Engineer: What is the target?

Analyst: It is 7,8-dihydroneopterin aldolase from Bacteroidota, an enzyme of folate synthesis. The site is a helix and the neighbouring strand near the C-terminus. All structures and binding outcomes here are computed, not measured.

Engineer: The target sequence is: MVIELNNLRFYSFHGCLEEESVIGGHYTVDVKIFTDLDKQKIKDELSETVDYCDIFEAVKKEMAIRSKLIEHAAQRIAGSLLSINEKITDVEVCVTKISPPMNGDVGSVSVRLRASRSV

The starting nanobody, numbered sequentially rather than by an antibody scheme, is: QVQLVESGGGLVQAGGSLRLSCAASGFDFDYYNMHWYRQAPGKEREWVAAIDVETGLTHYADSVKGRFTISRDNAKNTVYLQMNSLKPEDTAVYYCNVLILEEENYYRLYWGQGTQVTVSS

The two are predicted to dock like this:
């Protein structure tokens, strides 16, 4: 089973520039949560699935922690998501920085990674 | 091979202190964020603390904020959890973990074996 949270919007303080740590910027996060729930008989109970609110709170927590590289923010999000519920087997995380301060007219920059649980 | 080895657990009275260590090997410790988790009997693992490798900034679960301090020593490849003002509710097996890059944009989460902390009232 795959659970997707799309276009999670944040105002965060990532980036290598000192100005970014003070002024901040707009970010979006997209996550895909891979579960092994389809290998189990699922009852209509919250304890039988992965709570979307827990997923959102994990992403929010990690986006509130400043990183110089958005790659590290994506890594923290993936690690956090794999750690909140044993039913989660793999995640895909995309962190997008809107209007990055670059030499050029760039609409956004994204980092995407996939991570899995170890044995 | 990646190894994480927790130590420093034990039995302590409520209000006491313990310092946990997580010794890491088999990867470049200086490139990865480290986390502490705990698992009480009959409960799911819960996140406790994190330390960012780049900034050194720390973050804590509300239940431990102000009482626990995470730190790292890159020279010893070790992350620490200083636990003060311990409560019976802190009784759990404590684990460290790390998310390590294994292939392009593909990461794997590694856990240690855990160390038992028991807080008597």
């Amino acid at each position: 089973m795959v659970i997707e949270l799309n276009n999670l919007r944040f105002y965060s303080f990532h980036g290598c520039l000192e100005e970014e740590s003070v002024i901040g910027g707009h970010y979006t996060v997209d996550v895909k949560i891979f579960t092994d729930l389809d290998k189990q008989k699922i009852k209509d109970e919250l304890s039988e699935t992965v709570d979307y609110c827990d997923i959102f709170e994990a992403v929010k927590k990690e986006m509130a922690i400043r990183s110089k590289l958005i790659e590290h923010a994506a890594q923290r999000i993936a690690g956090s998501l794999l750690s909140i519920n044993e039913k989660i087997t793999d995640v895909e995380v995309c962190v997008t920085k809107i209007s990055p301060p670059m030499n050029g007219d760039v609409g956004s920059v994204s980092v995407r990674l996939r991570a899995s649980r170890s044995v | 091979q990646v190894q994480l080895v927790e130590s420093g657990g034990g039995l302590v009275q409520a209000g006491g202190s313990l310092r946990l260590s997580c010794a890491a090997s088999g990867f470049d410790f200086d490139y990865y964020n480290m986390h502490w988790y705990r698992q009480a009997p009959g409960k799911e693992r819960e996140w406790v603390a994190a330390i960012d490798v780049e900034t050194g900034l720390t973050h804590y679960a509300d239940s431990v904020k102000g009482r626990f301090t995470i730190s790292r020593d890159n020279a010893k490849n070790t992350v620490y959890l200083q636990m003060n003002s311990l409560k019976p509710e802190d009784t759990a097996v404590y684990y460290c973990n790390v998310l390590i890059l294994e292939e392009e944009n593909y990461y794997r989460l590694y856990w240690g074996q855990g160390t038992q902390v028991t807080v008597s009232s």

The first trial is E54D, in the binder's CDR2, where the glutamate has no lasting target contact. Any binding benefit?

Analyst: No predicted benefit, no harm. The shorter aspartate only grazes target L69, so the starting design remains the running best.

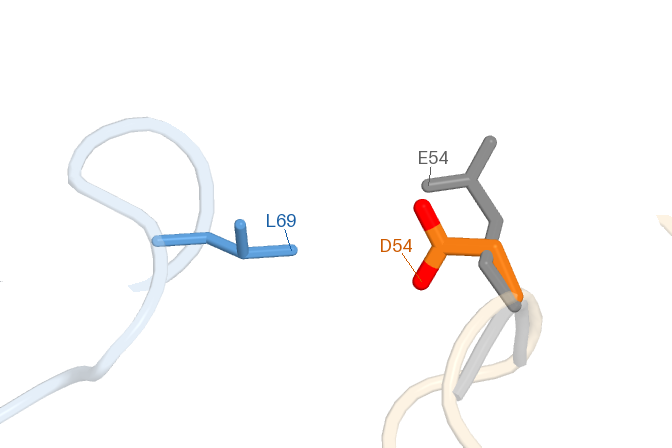
E54D near target L69, with the old binder overlaid on the new pose, the old side chain gray, the new one orange and target residues blue. These views use one predicted model apiece and draw its polar contacts as dashes; the text follows the consensus of the predictions, so the two can differ.

Engineer: In CDR3, Y107 rests against target L113 and A115, and its backbone hydrogen-bonds to R114 and S116. Does Y107S make the binder stick better?

Analyst: No, predicted binding worsens, and the complex has no reliable placement. Serine can make the same backbone bonds, so the missing ring is the likely cause.

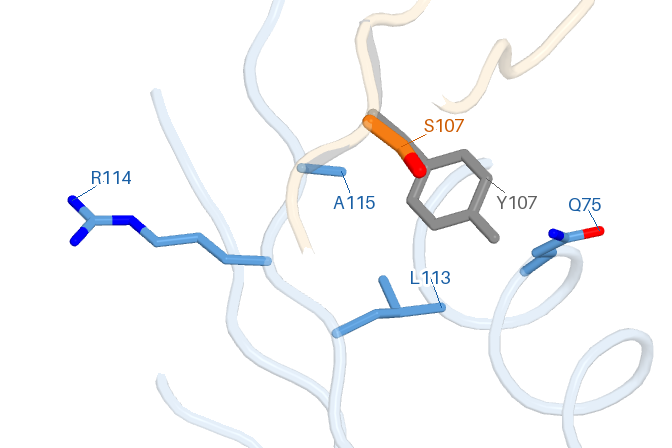
Y107S with target Q75, L113, R114 and A115.

Engineer: L99, also in CDR3, leans on Q75 of the target helix. Sort L99Q: stronger, weaker or no change?

Analyst: Weaker, as predicted, with an uncertain pose. A polar amide probably fits poorly in a spot that suits a hydrocarbon.

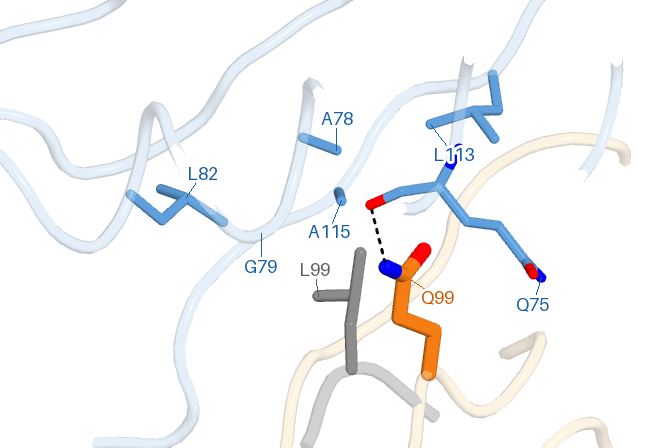
L99Q with target Q75, A78, G79 and L82.

Engineer: T55 in CDR2 has no regular contact. L109 in CDR3 touches target L82 and makes backbone bonds to S116 and S118. Any benefit from T55D with L109Y?

Analyst: None. The pair is a predicted liability, without a dependable pose. Tyrosine may be too bulky there, but the two effects cannot be separated.

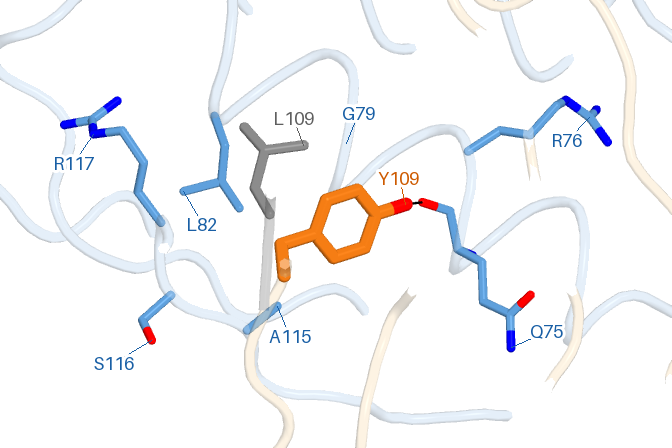
L109Y with target G79, L82, A115 and S116.

Engineer: D52 in CDR2 holds no consistent contact, while Y107 covers target L113 and A115. Do D52N and Y107E together improve binding?

Analyst: No, modelled binding is worse and the placement is unclear. A charge against that nonpolar patch is a plausible cost, though D52N could contribute.

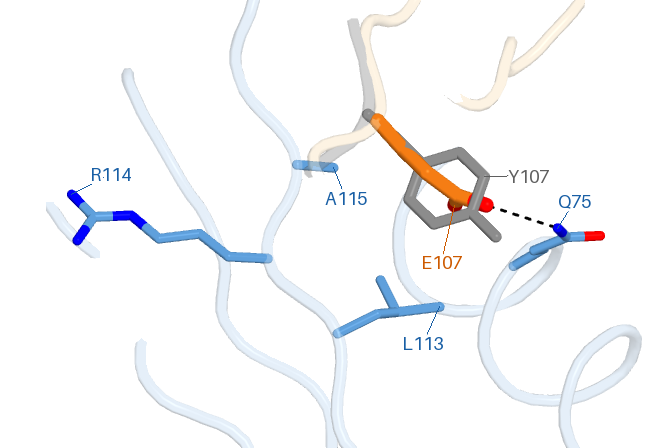
Y107E with target Q75, L113, R114 and A115.

Engineer: L57 in CDR2 doesn't engage the target. Is L57Q stronger, weaker or unchanged?

Analyst: Essentially unchanged in the prediction. Glutamine finds no partner either, and the running best stays put.

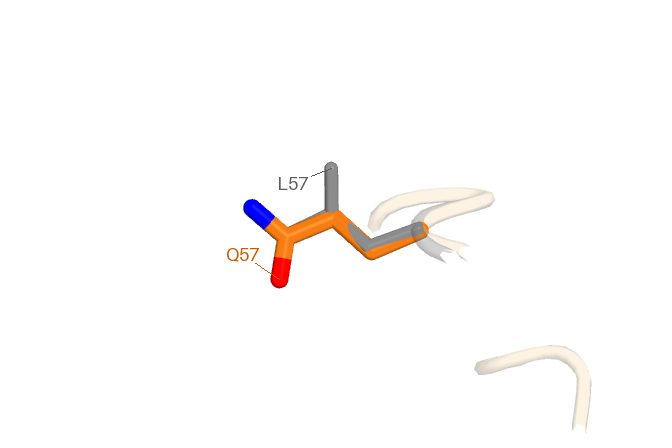
L57Q, with the old binder overlaid on the new pose and no target residue close enough to draw.

Engineer: Back to the binder's L99, against target Q75. Any gain from L99A?

Analyst: None, it is a predicted loss, with no trustworthy pose. Alanine is nonpolar but small, so with the glutamine result this suggests that both bulk and hydrophobicity matter.

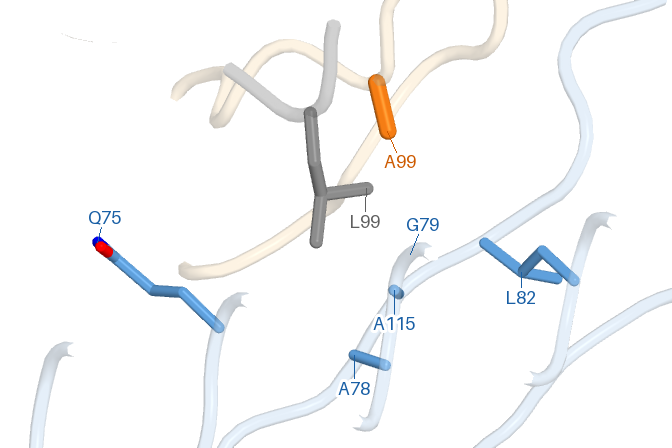
L99A with target Q75, A78, G79 and L82.

Engineer: Y106 in CDR3 hydrogen-bonds to target D90 and S116 and lies against R114 and S116. Does Y106D tighten binding?

Analyst: No, predicted binding stays roughly where it is. Aspartate merely brushes R114, while binder E54 picks up target L69. The tyrosine's contacts seem dispensable, or their loss is offset. The change is not kept.

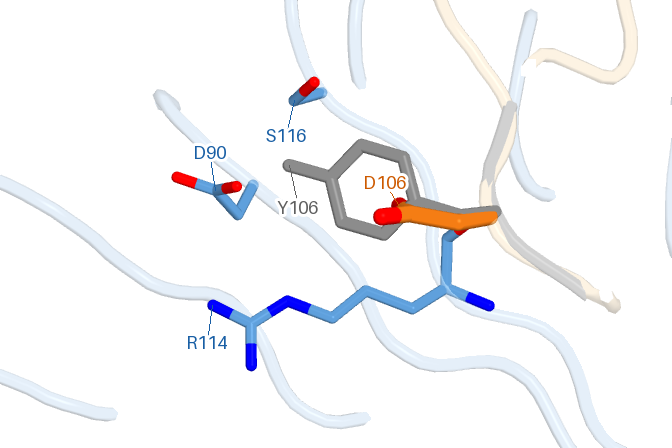
Y106D with target D90, R114 and S116.

Engineer: E54 still lacks a stable contact in the running best. Which bin for E54Q?

Analyst: No predicted change. Glutamine makes no lasting contact either, so this charge seems to matter little in the starting design.

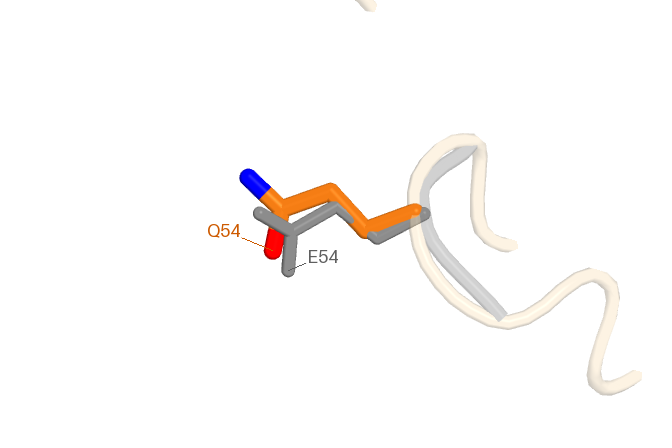
E54Q, with the old binder overlaid on the new pose and no target residue within drawing range.

Engineer: Any benefit from Y107F, at the ring lying on target L113 and A115?

Analyst: Yes, a predicted benefit, and it becomes the running best. Phenylalanine keeps those contacts and the backbone bonds and adds target Q75, while binder T55 meets target K68. Unlike serine or glutamate, it preserves the ring, and it probably avoids the cost of burying a hydroxyl.

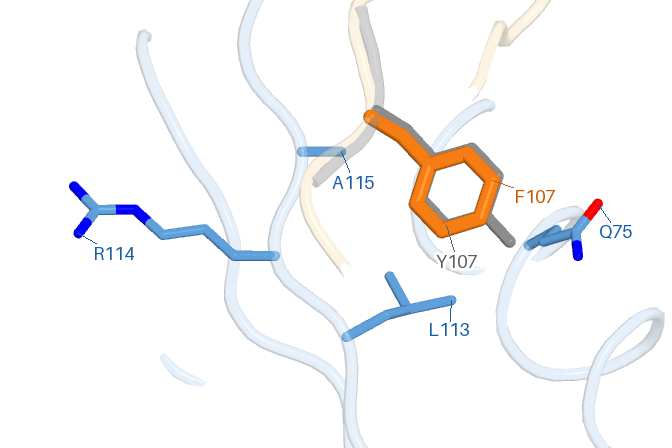
Y107F with target Q75, L113, R114 and A115.

Engineer: With F107 in place, binder L109 still touches target L82 and bonds through its backbone to S116 and S118. Does L109I help it stick?

Analyst: No, predicted binding is far worse, and the pose becomes unreliable. Isoleucine matches leucine in size and hydrophobicity but branches nearer the backbone, so shape is the likely problem.

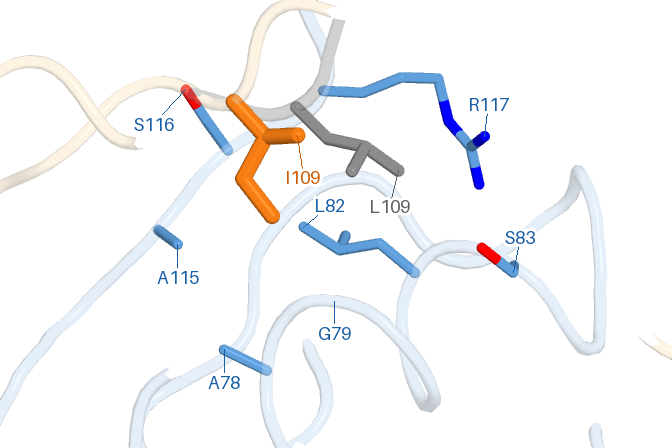
L109I with target A78, G79, L82 and A115.

Engineer: And L109S, at that same contact with target L82: stronger, weaker or no change?

Analyst: Much weaker by prediction, with no settled placement. A small polar side chain presumably leaves L82 uncovered.

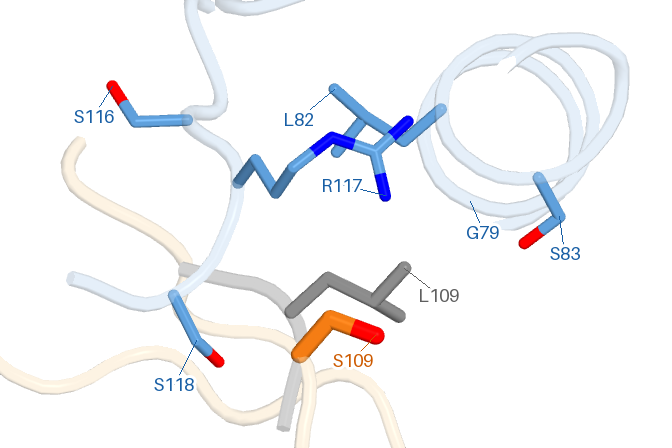
L109S with target G79, L82, S83 and S116.

Engineer: D30 in CDR1 has no persistent target contact. Any benefit from D30S?

Analyst: Neither benefit nor harm is predicted. Serine also stays clear of the target, and the running best is unchanged.

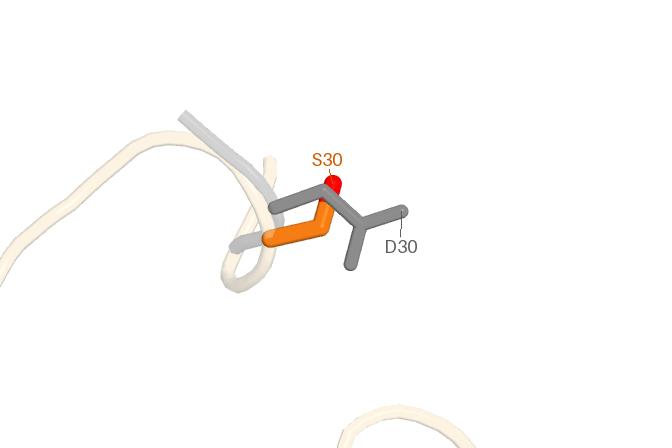
D30S, with no target residue near enough to draw.

Engineer: N97, at the base of CDR3, hydrogen-bonds to target S83 in the running best. Does N97G improve binding?

Analyst: No, computed binding falls sharply, and no convincing pose emerges. Glycine cannot make that side-chain bond and may also loosen the loop.

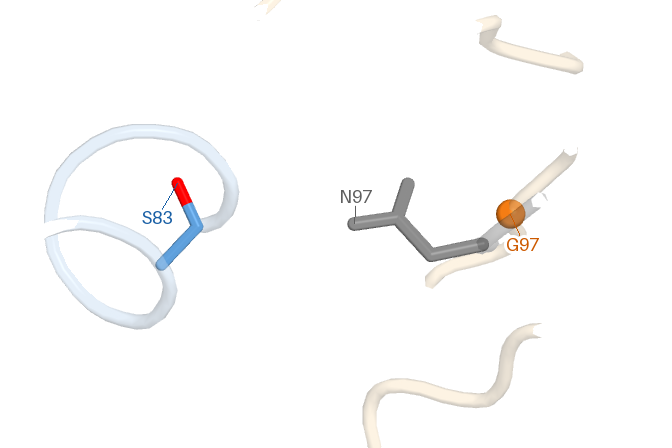
N97G with target S83.

Engineer: Binder L99 now touches target Q75 and G79. Binder R108 hydrogen-bonds to target S116 and the R117 backbone, and lies against S118. Which bin for L99F with R108A?

Analyst: Far weaker in the prediction, with the placement in doubt. Phenylalanine may crowd the helix, and alanine gives up the arginine's side-chain bonds. Either or both could be responsible.

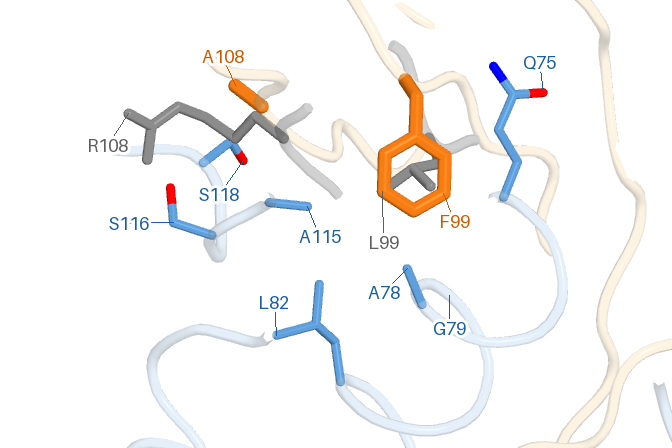
L99F and R108A with target Q75, G79, S116 and S118.

Engineer: Any gain from L109T, again at the leucine against target L82?

Analyst: None, a large predicted loss without a credible pose. Threonine is small, polar and branched like isoleucine. Together, the variants here suggest a space closely fitted to leucine.

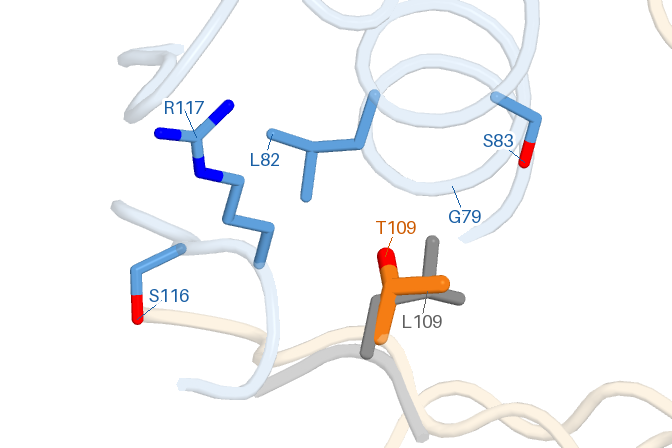
L109T overlaid on the earlier design's pose, with target G79, L82, S83 and S116.

Engineer: N33 in CDR1 only skims target R76. Does N33D make the binder stick better?

Analyst: Yes, predicted binding improves, and this joins F107 in the running best. Aspartate touches and hydrogen-bonds to target H72, although binder T55 loses target K68. A negative charge plausibly suits the neighbourhood of H72 and R76.

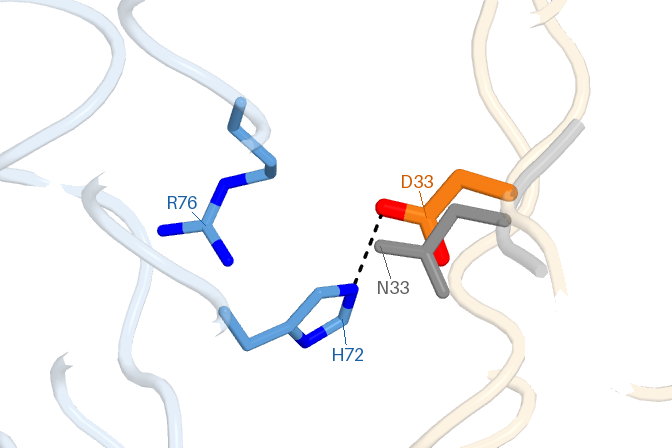
N33D with target H72 and R76.

Engineer: Binder D52 now forms a salt bridge with target R76, while E103 in CDR3 has no regular contact. Stronger, weaker or no change for D52L with E103S?

Analyst: Stronger, as predicted, and both enter the running best. Leucine lies against R76, S103 stays off the target, and binder D33 loses its H72 contacts. Leucine may suit the arginine's hydrocarbon stem, but the contacts don't clearly explain the gain, and neither change is tested alone.

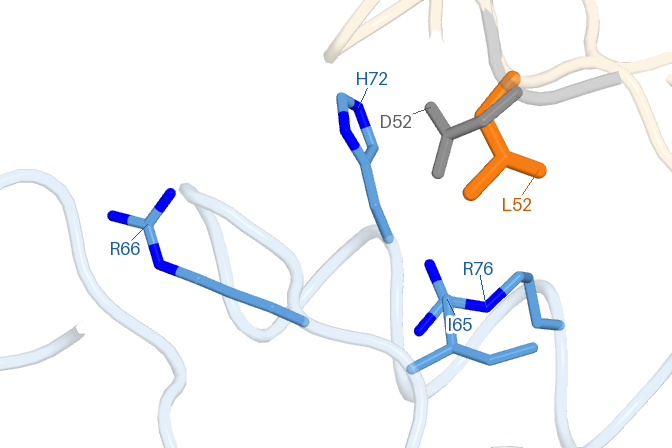
D52L with target I65, R66, H72 and R76.

Engineer: Y110 in CDR3 rests on target S118. Any benefit from Y110P?

Analyst: None. It is a severe predicted liability, with no reliable pose. Proline removes the ring and constrains the backbone, probably disturbing the strand pairing at neighbouring L109.

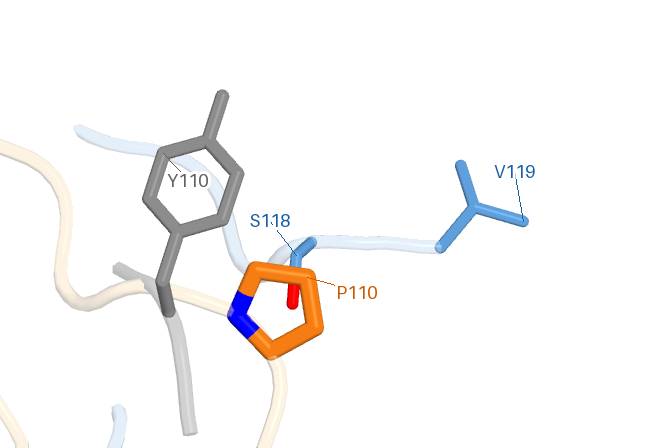
Y110P overlaid on the earlier design's pose, with target S118 and V119.

Engineer: Which design is best overall?

Analyst: The one carrying Y107F, N33D, D52L and E103S. Its predicted binding is far better than the start's, and its modelled interface is confident.

Its sequence is: QVQLVESGGGLVQAGGSLRLSCAASGFDFDYYDMHWYRQAPGKEREWVAAILVETGLTHYADSVKGRFTISRDNAKNTVYLQMNSLKPEDTAVYYCNVLILESENYFRLYWGQGTQVTVSS

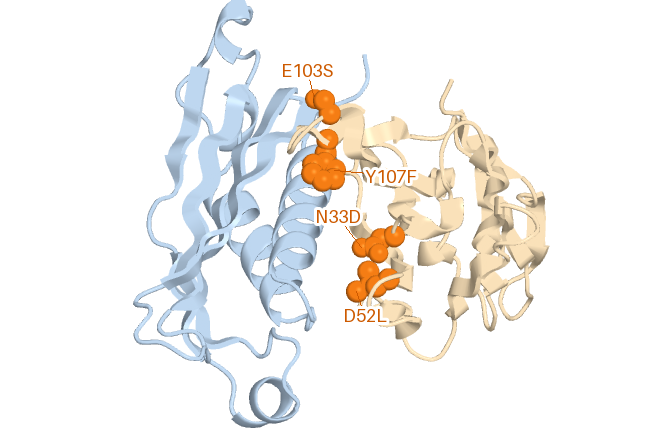
The whole final complex, with the target pale blue, the binder pale orange and side chains that differ from the start as orange spheres.

Engineer: So what does this target want from a binder?

Analyst: The predictions favor a CDR3 that pairs with the target strand, through backbone bonds from binder positions 105, 107 and 109 to R114, S116 and S118. Nonpolar side chains cover the strand and adjacent helix: phenylalanine at 107 against Q75, L113 and A115, leucine at 99 against Q75 and G79, and leucine at 109 against L82. Asparagine at 97 supplies a hydrogen bond to S83.

Around that core, they favor aspartate at binder position 33, though its H72 bond does not persist, and L52 together with S103. Binder positions 30, 54, 57 and 106 tolerate the changes tried, but E54 ends up bonding to target K68, L69 and H72, so it may now be less free to vary. The predictions argue against small or polar residues at 99, 107 and 109, isoleucine at 109, glycine at 97 and proline at 110.